# A nanobody against a bacterial GNAT family N-acetyltransferase

The starting design is a 123-residue nanobody that sits against a bacterial GNAT family N-acetyltransferase, using all three CDR loops to cover a site made mostly of strands, with helices alongside. All structures and binding outcomes described here are computed, and none has been measured.

Target sequence: MSAPDKSTWLSVDGDRLVGFAQLRWGAAPRCVPASSPGEIQRLYVVADWHGRGVAHELMNTCIDDLKRRGSDVVWLGVWERNPRAIAFYRKFGFVEVGEHVFPLGRDPQRDIVMMRALTR

Starting nanobody: QVQLQESGGGLVQAGSSLRLACAATGSTDSPDAMGWYRQAPGKQRGMVAIIYIVGVTYYADSVKGRFTISRDNAKNTVYLQMNSLKPEDTATYYCHASYGGGLYGRGPPTDYWGQGTQVTVSS

Folding the sequences together gives this model.
Amino acid sequence: MSAPDKSTWLSVDGDRLVGFAQLRWGAAPRCVPASSPGEIQRLYVVADWHGRGVAHELMNTCIDDLKRRGSDVVWLGVWERNPRAIAFYRKFGFVEVGEHVFPLGRDPQRDIVMMRALTR
Amino acid sequence: QVQLQESGGGLVQAGSSLRLACAATGSTDSPDAMGWYRQAPGKQRGMVAIIYIVGVTYYADSVKGRFTISRDNAKNTVYLQMNSLKPEDTATYYCHASYGGGLYGRGPPTDYWGQGTQVTVSS
């Protein structure tokens, strides 16, 4: 499923979904200085498949797609109390550049905004 | 406040059809997954069907070929079309929504449940 401003990638094991990622191209938070930013909106791995390389595969696919589409920066939000995900993103060269509120009902949560430059 | 509101339950004869609906309100973000679970008296709650935001679906073996789950992402609404109903399908049906993008996502992982709607199938 692809549109000019969105992209979806699936990771499967046989007929079973084991993860997916969603990208979108639009406005970035002010803390992300970029001419053509791209966002990793979702990176989801089915629980039974955590720690088995699915997230790594999806991230590489996302980075390749973002580069192909001409993005100069990739950014994402991650829950501030998710050290496993933050460590994963740091391994891929993301750095913390800010924060924003993730709206979930009446209990807004604080997310860290991370970004990485996309080299040519 | 994310709230799940089920509708469409009732009392029907075996062989009939019903369509359940569940709308998720109170958040501007779409759930990563939505689904239906059911619980008969004295039994544990069990999965009936799941649909992910990317359109992938899963069904319990007992309902494959008879039930169809679908999702309207613009309305954050999930539907369960139940055909060829059997007395064994009698249960309280619960809507479920999962937010938070798993362990790599934004926001805390959070699950929401509806209050349940009764489906009774008589012979």
């Amino acid at each position: 499923m692809s549109a000019p401003d969105k992209s979806t990638w699936l990771s499967v094991d046989g007929d079973r979904l084991v993860g997916f990622a969603q990208l979108r191209w639009g406005a970035a938070p002010r803390c992300v200085p970029a001419s053509s930013p791209g966002e990793i909106q979702r990176l989801y791995v089915v629980a039974d498949w955590h720690g088995r390389g699915v997230a790594h595969e999806l991230m590489n696919t996302c980075i390749d797609d973002l580069k192909r589409r001409g993005s100069d920066v990739v950014w994402l939000g991650v829950w501030e109390r998710n050290p496993r995900a933050i460590a994963f993103y740091r391994k891929f060269g993301f750095v913390e550049v800010g924060e924003h509120v993730f709206p979930l009902g009446r209990d807004p949560q604080r997310d860290i905004v991370m970004m990485r430059a996309l080299t040519r | 406040q994310v709230q799940l509101q089920e509708s469409g339950g009732g009392l029907v004869q075996a062989g009939s059809s019903l369509r359940l609906a569940c709308a998720a309100t109170g958040s501007t973000d779409s759930p990563d997954a939505m689904g239906w679970y059911r619980q008969a008296p004295g039994k544990q709650r069990g999965m009936v069907a799941i649909i992910y935001i990317v359109g992938v679906t899963y069904y319990a073996d007992s309902v494959k070929g008879r039930f169809t789950i679908s999702r309207d992402n613009a309305k954050n609404t999930v539907y369960l079309q139940m055909n060829s109903l059997k007395p064994e399908d009698t249960a309280t049906y619960y809507c479920h929504a999962s937010y938070g993008g798993g362990l790599y996502g934004r926001g805390p992982p959070t699950d929401y449940w509806g209050q349940g709607t009764q489906v009774t199938v008589s012979s």

Numbering runs sequentially along each chain and follows no antibody scheme. In CDR1, Asp29 and Asp32 form salt bridges with target Arg42. CDR2 lays Tyr52, Ile53, Val54 and Val56 over a patch that includes target Leu10, Leu17, Phe20 and Tyr44. In CDR3, Tyr104 lies among target Leu43, Val45, Ala55, Ala85 and Phe88, while Pro108 and Pro109 rest on target Trp79.

Round 1. Thr28Ile, in CDR1, gives a comparable predicted binder and is not kept. The threonine only grazes target Pro103, whereas the larger, nonpolar isoleucine packs against it. This extra hydrophobic contact appears to be worth little.

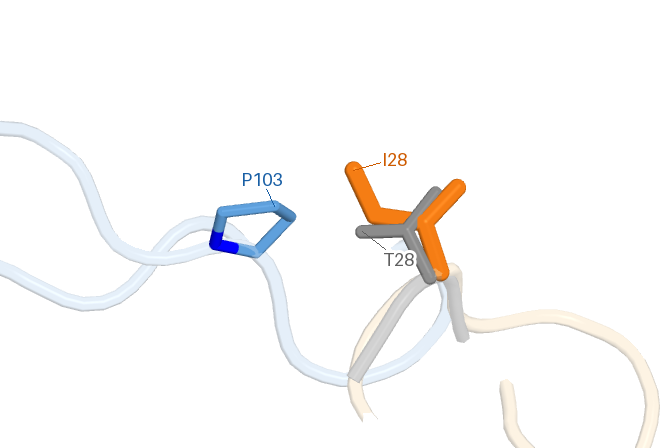
Thr28Ile beside target Pro103, with the old side chain in gray, the new one in orange and the target in blue. Each close-up shows one of several predicted models, with close polar atoms joined by dashes; the text goes by what most predictions agree on, which may be fewer bonds.

Round 2. Gly26Asn/Val54Leu is a much poorer predicted binder than the starting design. Gly26 in CDR1 only brushes target Gly105, but Val54 in CDR2 nestles among target Thr8, Leu10, Phe20 and Gln22. The mutant cannot be placed reliably on the target, so its contacts are unknown. Leucine may be too long for the space valine fills, although losing the flexible glycine could also matter.

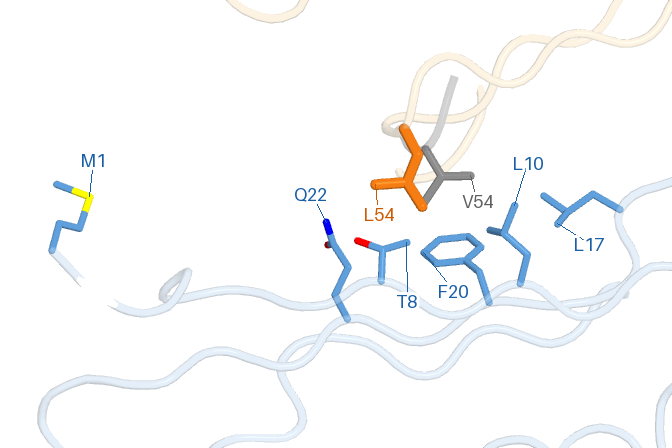
Val54Leu with target Thr8, Leu10, Phe20 and Gln22.

Round 3. Tyr58Glu/Leu103Gly makes a better predicted binder and becomes the best design so far. In CDR2, Glu58 gives up the tyrosine's hydrogen bond to the backbone of target Leu17. In CDR3, Gly103 loses the leucine's packing against target His50 and Arg84 but keeps its backbone hydrogen bond to Asn82. Meanwhile, the backbone of binder Gly102 bonds to target His50, and binder Pro108 meets target Leu104. Glycine may let the loop settle more comfortably, but neither mutation can be credited alone.

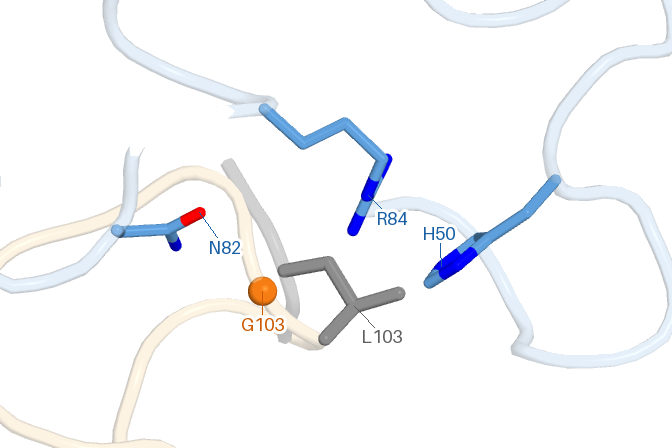
Leu103Gly with target His50, Asn82 and Arg84.

Round 4. With Asp32Asn/Tyr104Asp, the design is a poorer predicted binder than the best design so far. In CDR1, neutral Asn32 touches target Phe20 and Tyr44 but offers Arg42 a hydrogen bond in place of a salt bridge. Asp104 keeps the backbone hydrogen bond to target Tyr89 while losing all the ring's packing and the hydrogen bond to Arg84. Either the missing charge pair or the vacated hydrophobic pocket could contribute.

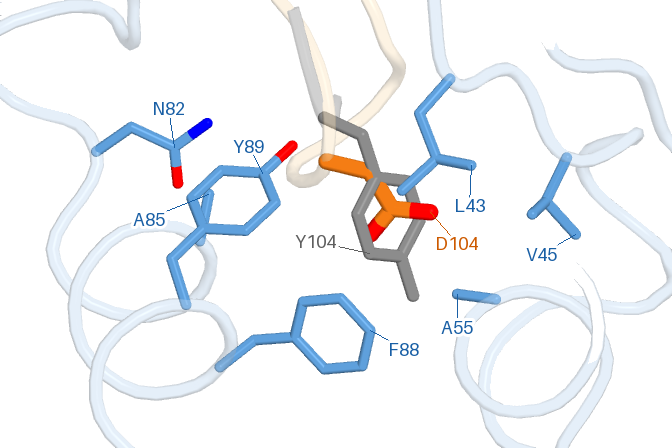
Tyr104Asp among target Leu43, Val45, Ala55, Phe88 and Tyr89.

Round 5. Pro31Val/Gly105Thr yields a poorer predicted binder. Pro31 in CDR1 has no lasting target contact, and valine there only skims target Arg42. In CDR3, Gly105 shares a backbone-to-backbone hydrogen bond with target Trp79, which threonine replaces with glancing contacts. A branched side chain may keep the two backbones apart, though the proline's loss could also change the shape of CDR1.

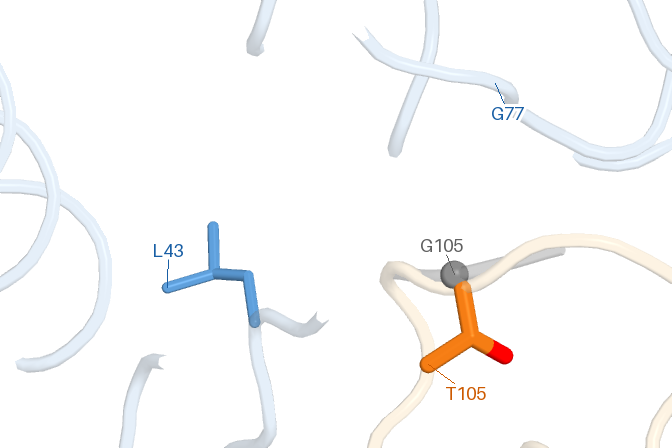
Gly105Thr near target Leu43 and Gly77.

Round 6. Thr28Ser/Thr57Ala is a better predicted binder, and both mutations are carried forward. These positions, in CDR1 and CDR2, have no stable contact with the target before or after their side chains shrink. Binder Tyr104 regains a contact with target Ala85 that was lost in round 3, but the contacts do not otherwise explain the gain.

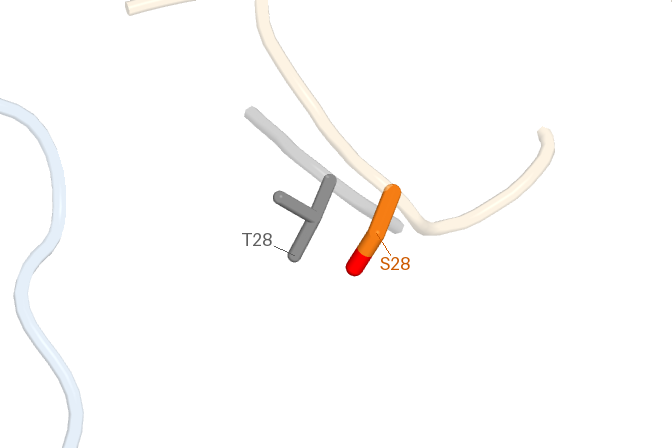
Thr28Ser, with no target residue close enough to be drawn.

Round 7. Val54Ser/Gly103Met leaves a much poorer predicted binder, with no dependable placement on the target. Serine is smaller and more polar than valine and would probably cover target Leu10 and Phe20 less well. Methionine puts bulk back where the binder's backbone bonds to target Asn82. Since the starting design accommodates leucine at 103, position 54 is the likelier cause, although this pair cannot establish that.

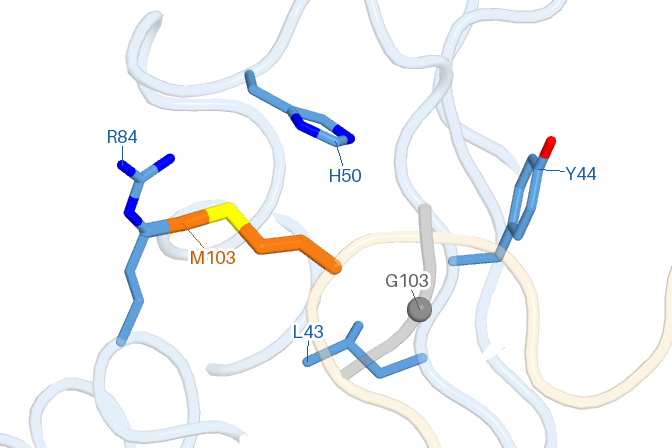
Gly103Met with target Leu43, Tyr44, His50 and Arg84.

Round 8. The adjacent CDR3 mutations Tyr104Ile/Gly105Tyr produce a far poorer predicted binder. Of the residues lining the tyrosine's pocket, Ile104 packs against only target Leu43. Tyr105 also reaches Leu43 and bonds through its backbone to target Tyr89, but the glycine's bond to Trp79 disappears. Next door, binder Arg106 loses a salt bridge with target Glu39 and ends up near the similarly charged Arg42. An aromatic ring one position along seems unable to stand in for the original.

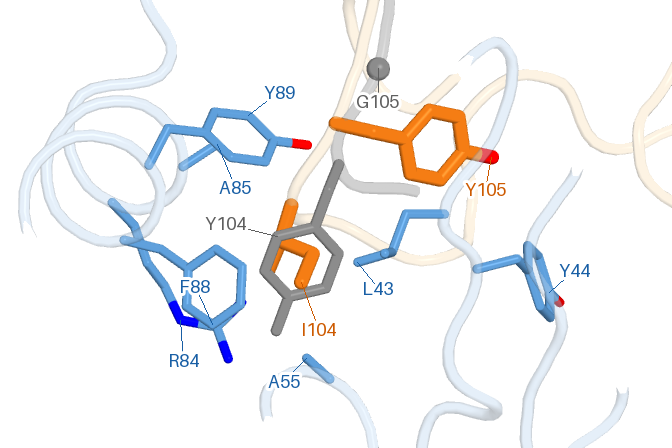
Tyr104Ile/Gly105Tyr with target Leu43, Ala55, Arg84, Phe88 and Tyr89.

Round 9. Gly102Trp, alone in CDR3, makes a much poorer predicted binder. In the best design so far, Gly102 forms a backbone-to-backbone hydrogen bond with target Val45. Tryptophan trades this for packing against target His50, and binder Tyr104 loses touch with target Ala85. The large ring probably prevents the close approach that the backbone bond needs.

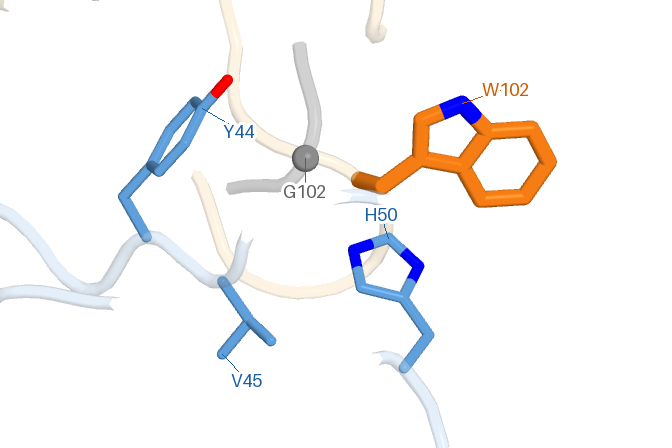
Gly102Trp beside target Tyr44, Val45 and His50.

Round 10. With Tyr104Asn, the nanobody is a far poorer predicted binder, and it shifts on the target. Tyrosine packs against target Leu43, Val45, Ala55, Arg84, Ala85 and Phe88, and also hydrogen-bonds to Arg84. Asparagine instead bonds to the backbone of target Gln41. The losses extend to CDR2, where Val54 parts from target Thr8. This single mutation suggests that the ring helps to position the whole nanobody.

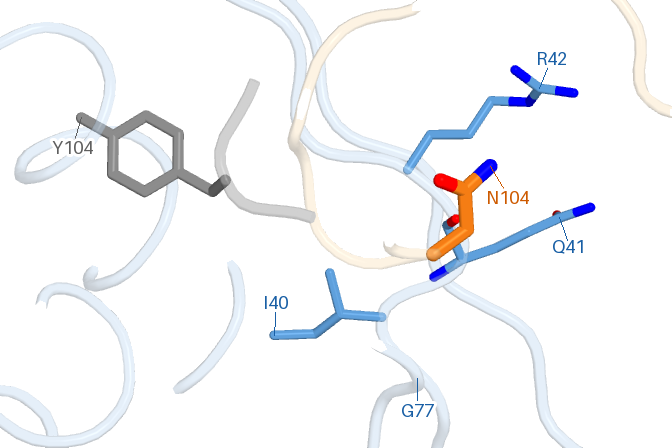
Tyr104Asn near target Ile40, Gln41, Arg42 and Gly77, with the old binder laid onto the new pose.

Round 11. Tyr112Trp, at the end of CDR3, is neither a better nor a poorer predicted binder and is set aside. Tyrosine makes only passing contact with target Leu104, and tryptophan finds no consistent partner. Binder Pro108 also loses its packing against that leucine, which suggests that this contact is dispensable.

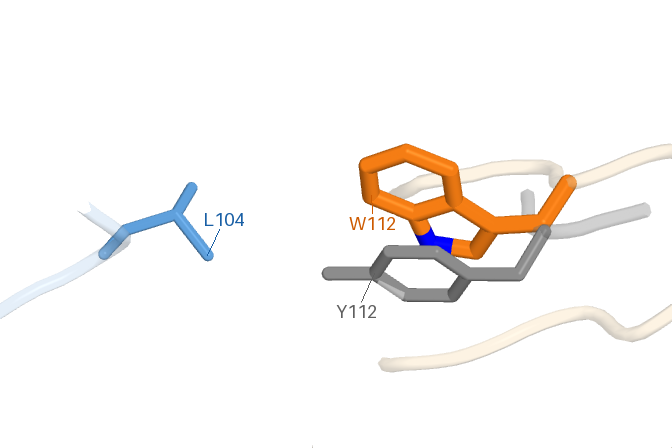
Tyr112Trp near target Leu104.

Round 12. Ser30Gly/Ile53Asn results in a much poorer predicted binder. In CDR1, position 30 loses its backbone hydrogen bond to target Arg42, although binder Asp29 picks one up. In CDR2, Asn53 stays against Arg42 and hydrogen-bonds to target Gln22, but no longer covers Phe20 as isoleucine does. A polar bond may be poor compensation for that hydrophobic packing, and the glycine may also loosen CDR1.

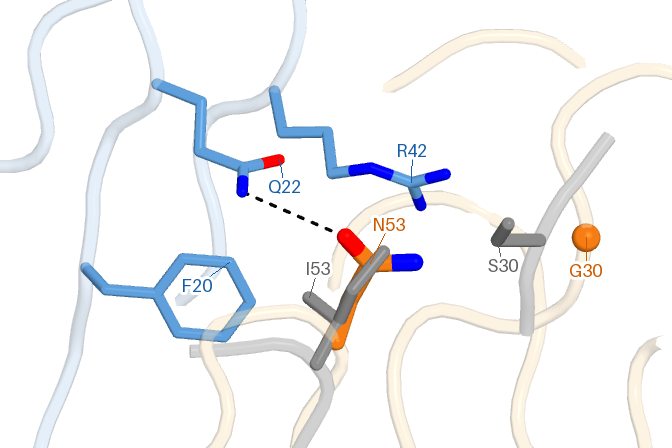
Ser30Gly/Ile53Asn with target Phe20, Gln22 and Arg42.

Round 13. Glu58Lys/Gly107Tyr gives an about equally good predicted binder, so the best design so far stands. Position 58 hardly engages the target with either charge. In CDR3, Tyr107 exchanges the glycine's backbone hydrogen bond to target Asp111 for packing against target Phe102 and Leu104, while binder Arg106 gains a salt bridge with Asp111. The gains and losses may roughly cancel.

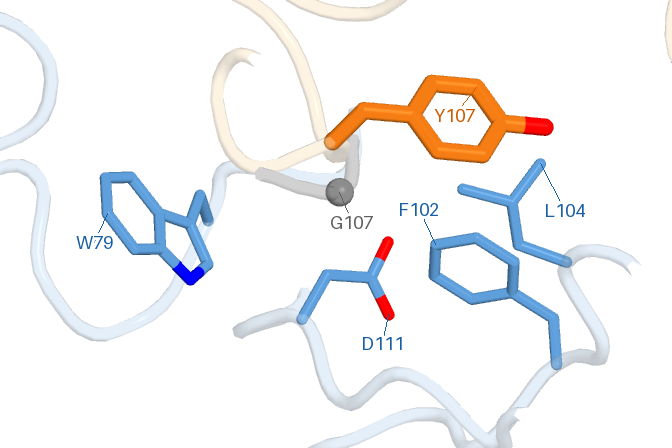
Gly107Tyr with target Trp79, Phe102, Leu104 and Asp111.

Round 14. Val54Tyr/Gly105Tyr is a far poorer predicted binder, and no trustworthy complex emerges. One ring replaces the compact valine beside target Leu10 and Phe20, and the other replaces the glycine that bonds to target Trp79. Crowding is plausible at either site, but there are no reliable contacts to tell them apart.

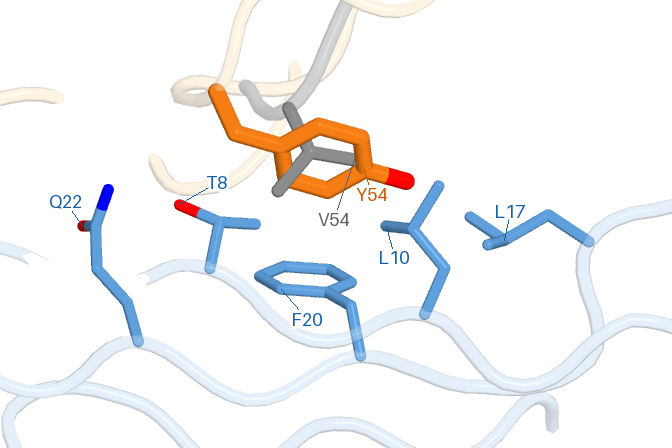
Val54Tyr with target Thr8, Leu10, Leu17, Phe20 and Gln22.

Round 15. Gly102Lys/Tyr104Leu makes the design a poorer predicted binder. Lys102 lies against target Tyr44 but lacks the glycine's backbone bond to Val45. Leu104 retains packing with target Leu43, Val45 and Ala85, yet misses Ala55 and Phe88, and its side chain cannot hydrogen-bond to Arg84. Leucine seems to fill the pocket only partly, though its effect cannot be separated from that of the lysine.

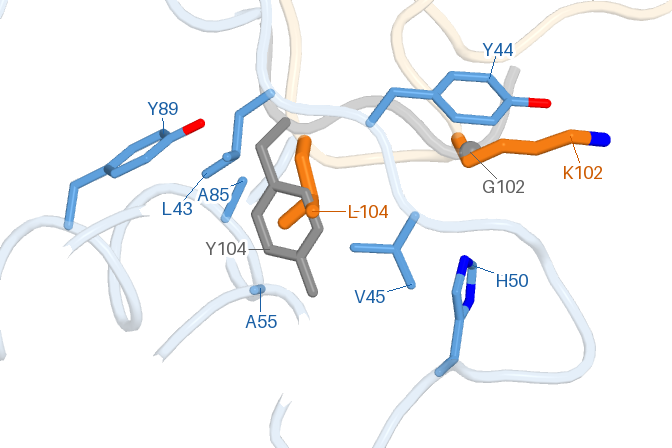
Gly102Lys/Tyr104Leu with target Leu43, Tyr44, Val45, His50 and Ala85.

Round 16. Gly107Pro is a poorer predicted binder. The backbone hydrogen bond to target Asp111 disappears, and proline makes only slight contact with target Trp79. Binder Tyr104 also loses its hydrogen bond to target Arg84, while binder Arg106 gains the same contacts as in round 13. Because tyrosine at 107 appears tolerable in that round, the likely problem is proline's rigid backbone, with little packing to offset the lost bonds.

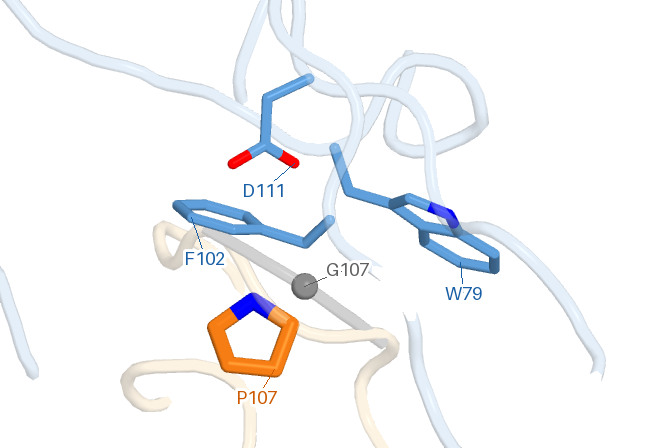
Gly107Pro near target Trp79, Phe102 and Asp111.

Round 17. Tyr104Asp, this time on its own, gives a poorer predicted binder. Aspartate holds none of the tyrosine's contacts, and the nanobody moves on the target. Binder Gly103 loses its bond to target Asn82, and binder Arg106 its salt bridge with target Glu39. A short, charged side chain probably suits this largely nonpolar pocket badly. The contacts do not explain why asparagine costs more.

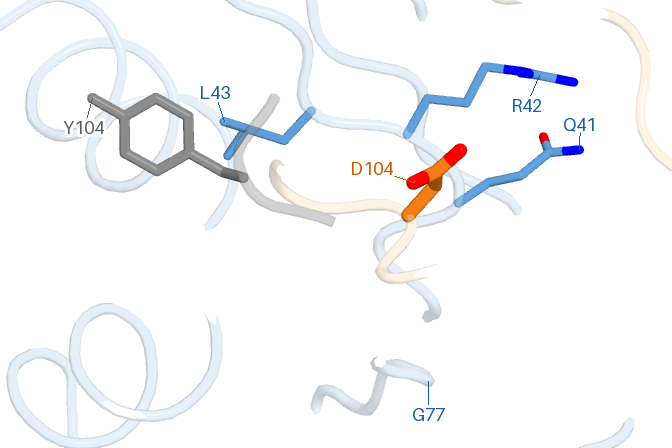
Tyr104Asp near target Gln41, Arg42, Leu43 and Gly77, with the old binder laid onto the new pose.

Round 18. Ala33Val, in CDR1, produces a better predicted binder and is kept. Alanine has no persistent contact with the target, whereas valine reaches target Tyr44, which binder Asp32 and Tyr52 also touch. Its two extra methyl groups probably fill spare room beside the ring without disturbing the neighbouring contacts.

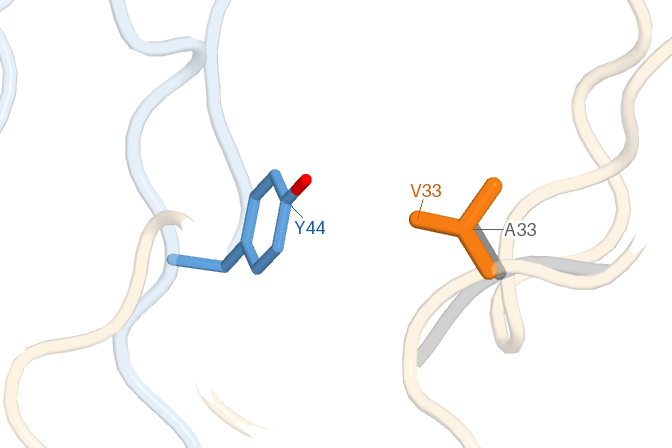
Ala33Val beside target Tyr44.

The best design overall comes from round 18 and carries Thr28Ser/Ala33Val/Thr57Ala/Tyr58Glu/Leu103Gly. It is a much better predicted binder than the starting design, and its interface is modelled with confidence.

Final nanobody: QVQLQESGGGLVQAGSSLRLACAATGSSDSPDVMGWYRQAPGKQRGMVAIIYIVGVAEYADSVKGRFTISRDNAKNTVYLQMNSLKPEDTATYYCHASYGGGGYGRGPPTDYWGQGTQVTVSS

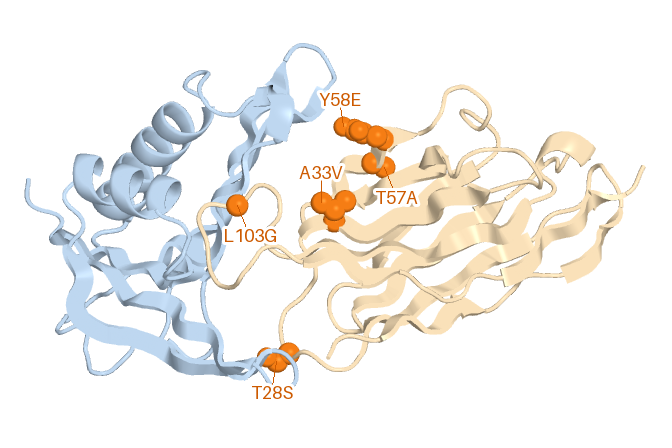
The whole final complex, with the target in pale blue, the binder in pale orange and the side chains that differ from the start as orange spheres.

## What this target wants from a binder

The predictions favor a tyrosine at binder position 104, with its ring among target Leu43, Val45, Ala55, Ala85, Phe88 and Tyr89 and a hydrogen bond to Arg84. Around it they favor glycines at 102, 103 and 105, whose backbones bond to target Val45, Asn82 and Trp79. The evidence for glycine is most direct at 102, since the other two change only in paired mutations. Further along CDR3, Arg106 pairs with target Glu39, and Pro108 and Pro109 cover target Trp79, although these three positions are never varied.

On the target's strands, the predictions favor compact hydrophobic side chains: Val33 against target Tyr44, Ile53 against Phe20, and Val54 against Leu10 and Phe20. Every replacement of Val54 leaves the complex uncertain, though each comes with a second mutation. An acidic residue at binder position 32 preserves the salt bridge with target Arg42. Binder positions 28, 58 and 112 appear more forgiving.

The changes to avoid, by these predictions, are small polar or charged residues at 104, added bulk at 102 and proline at 107. Side chains at 105, polar residues at 53 or 54 and larger ones at 54 are probably unfavorable too. New packing looks most useful where it adds to the interface and leaves the existing backbone hydrogen bonds in place.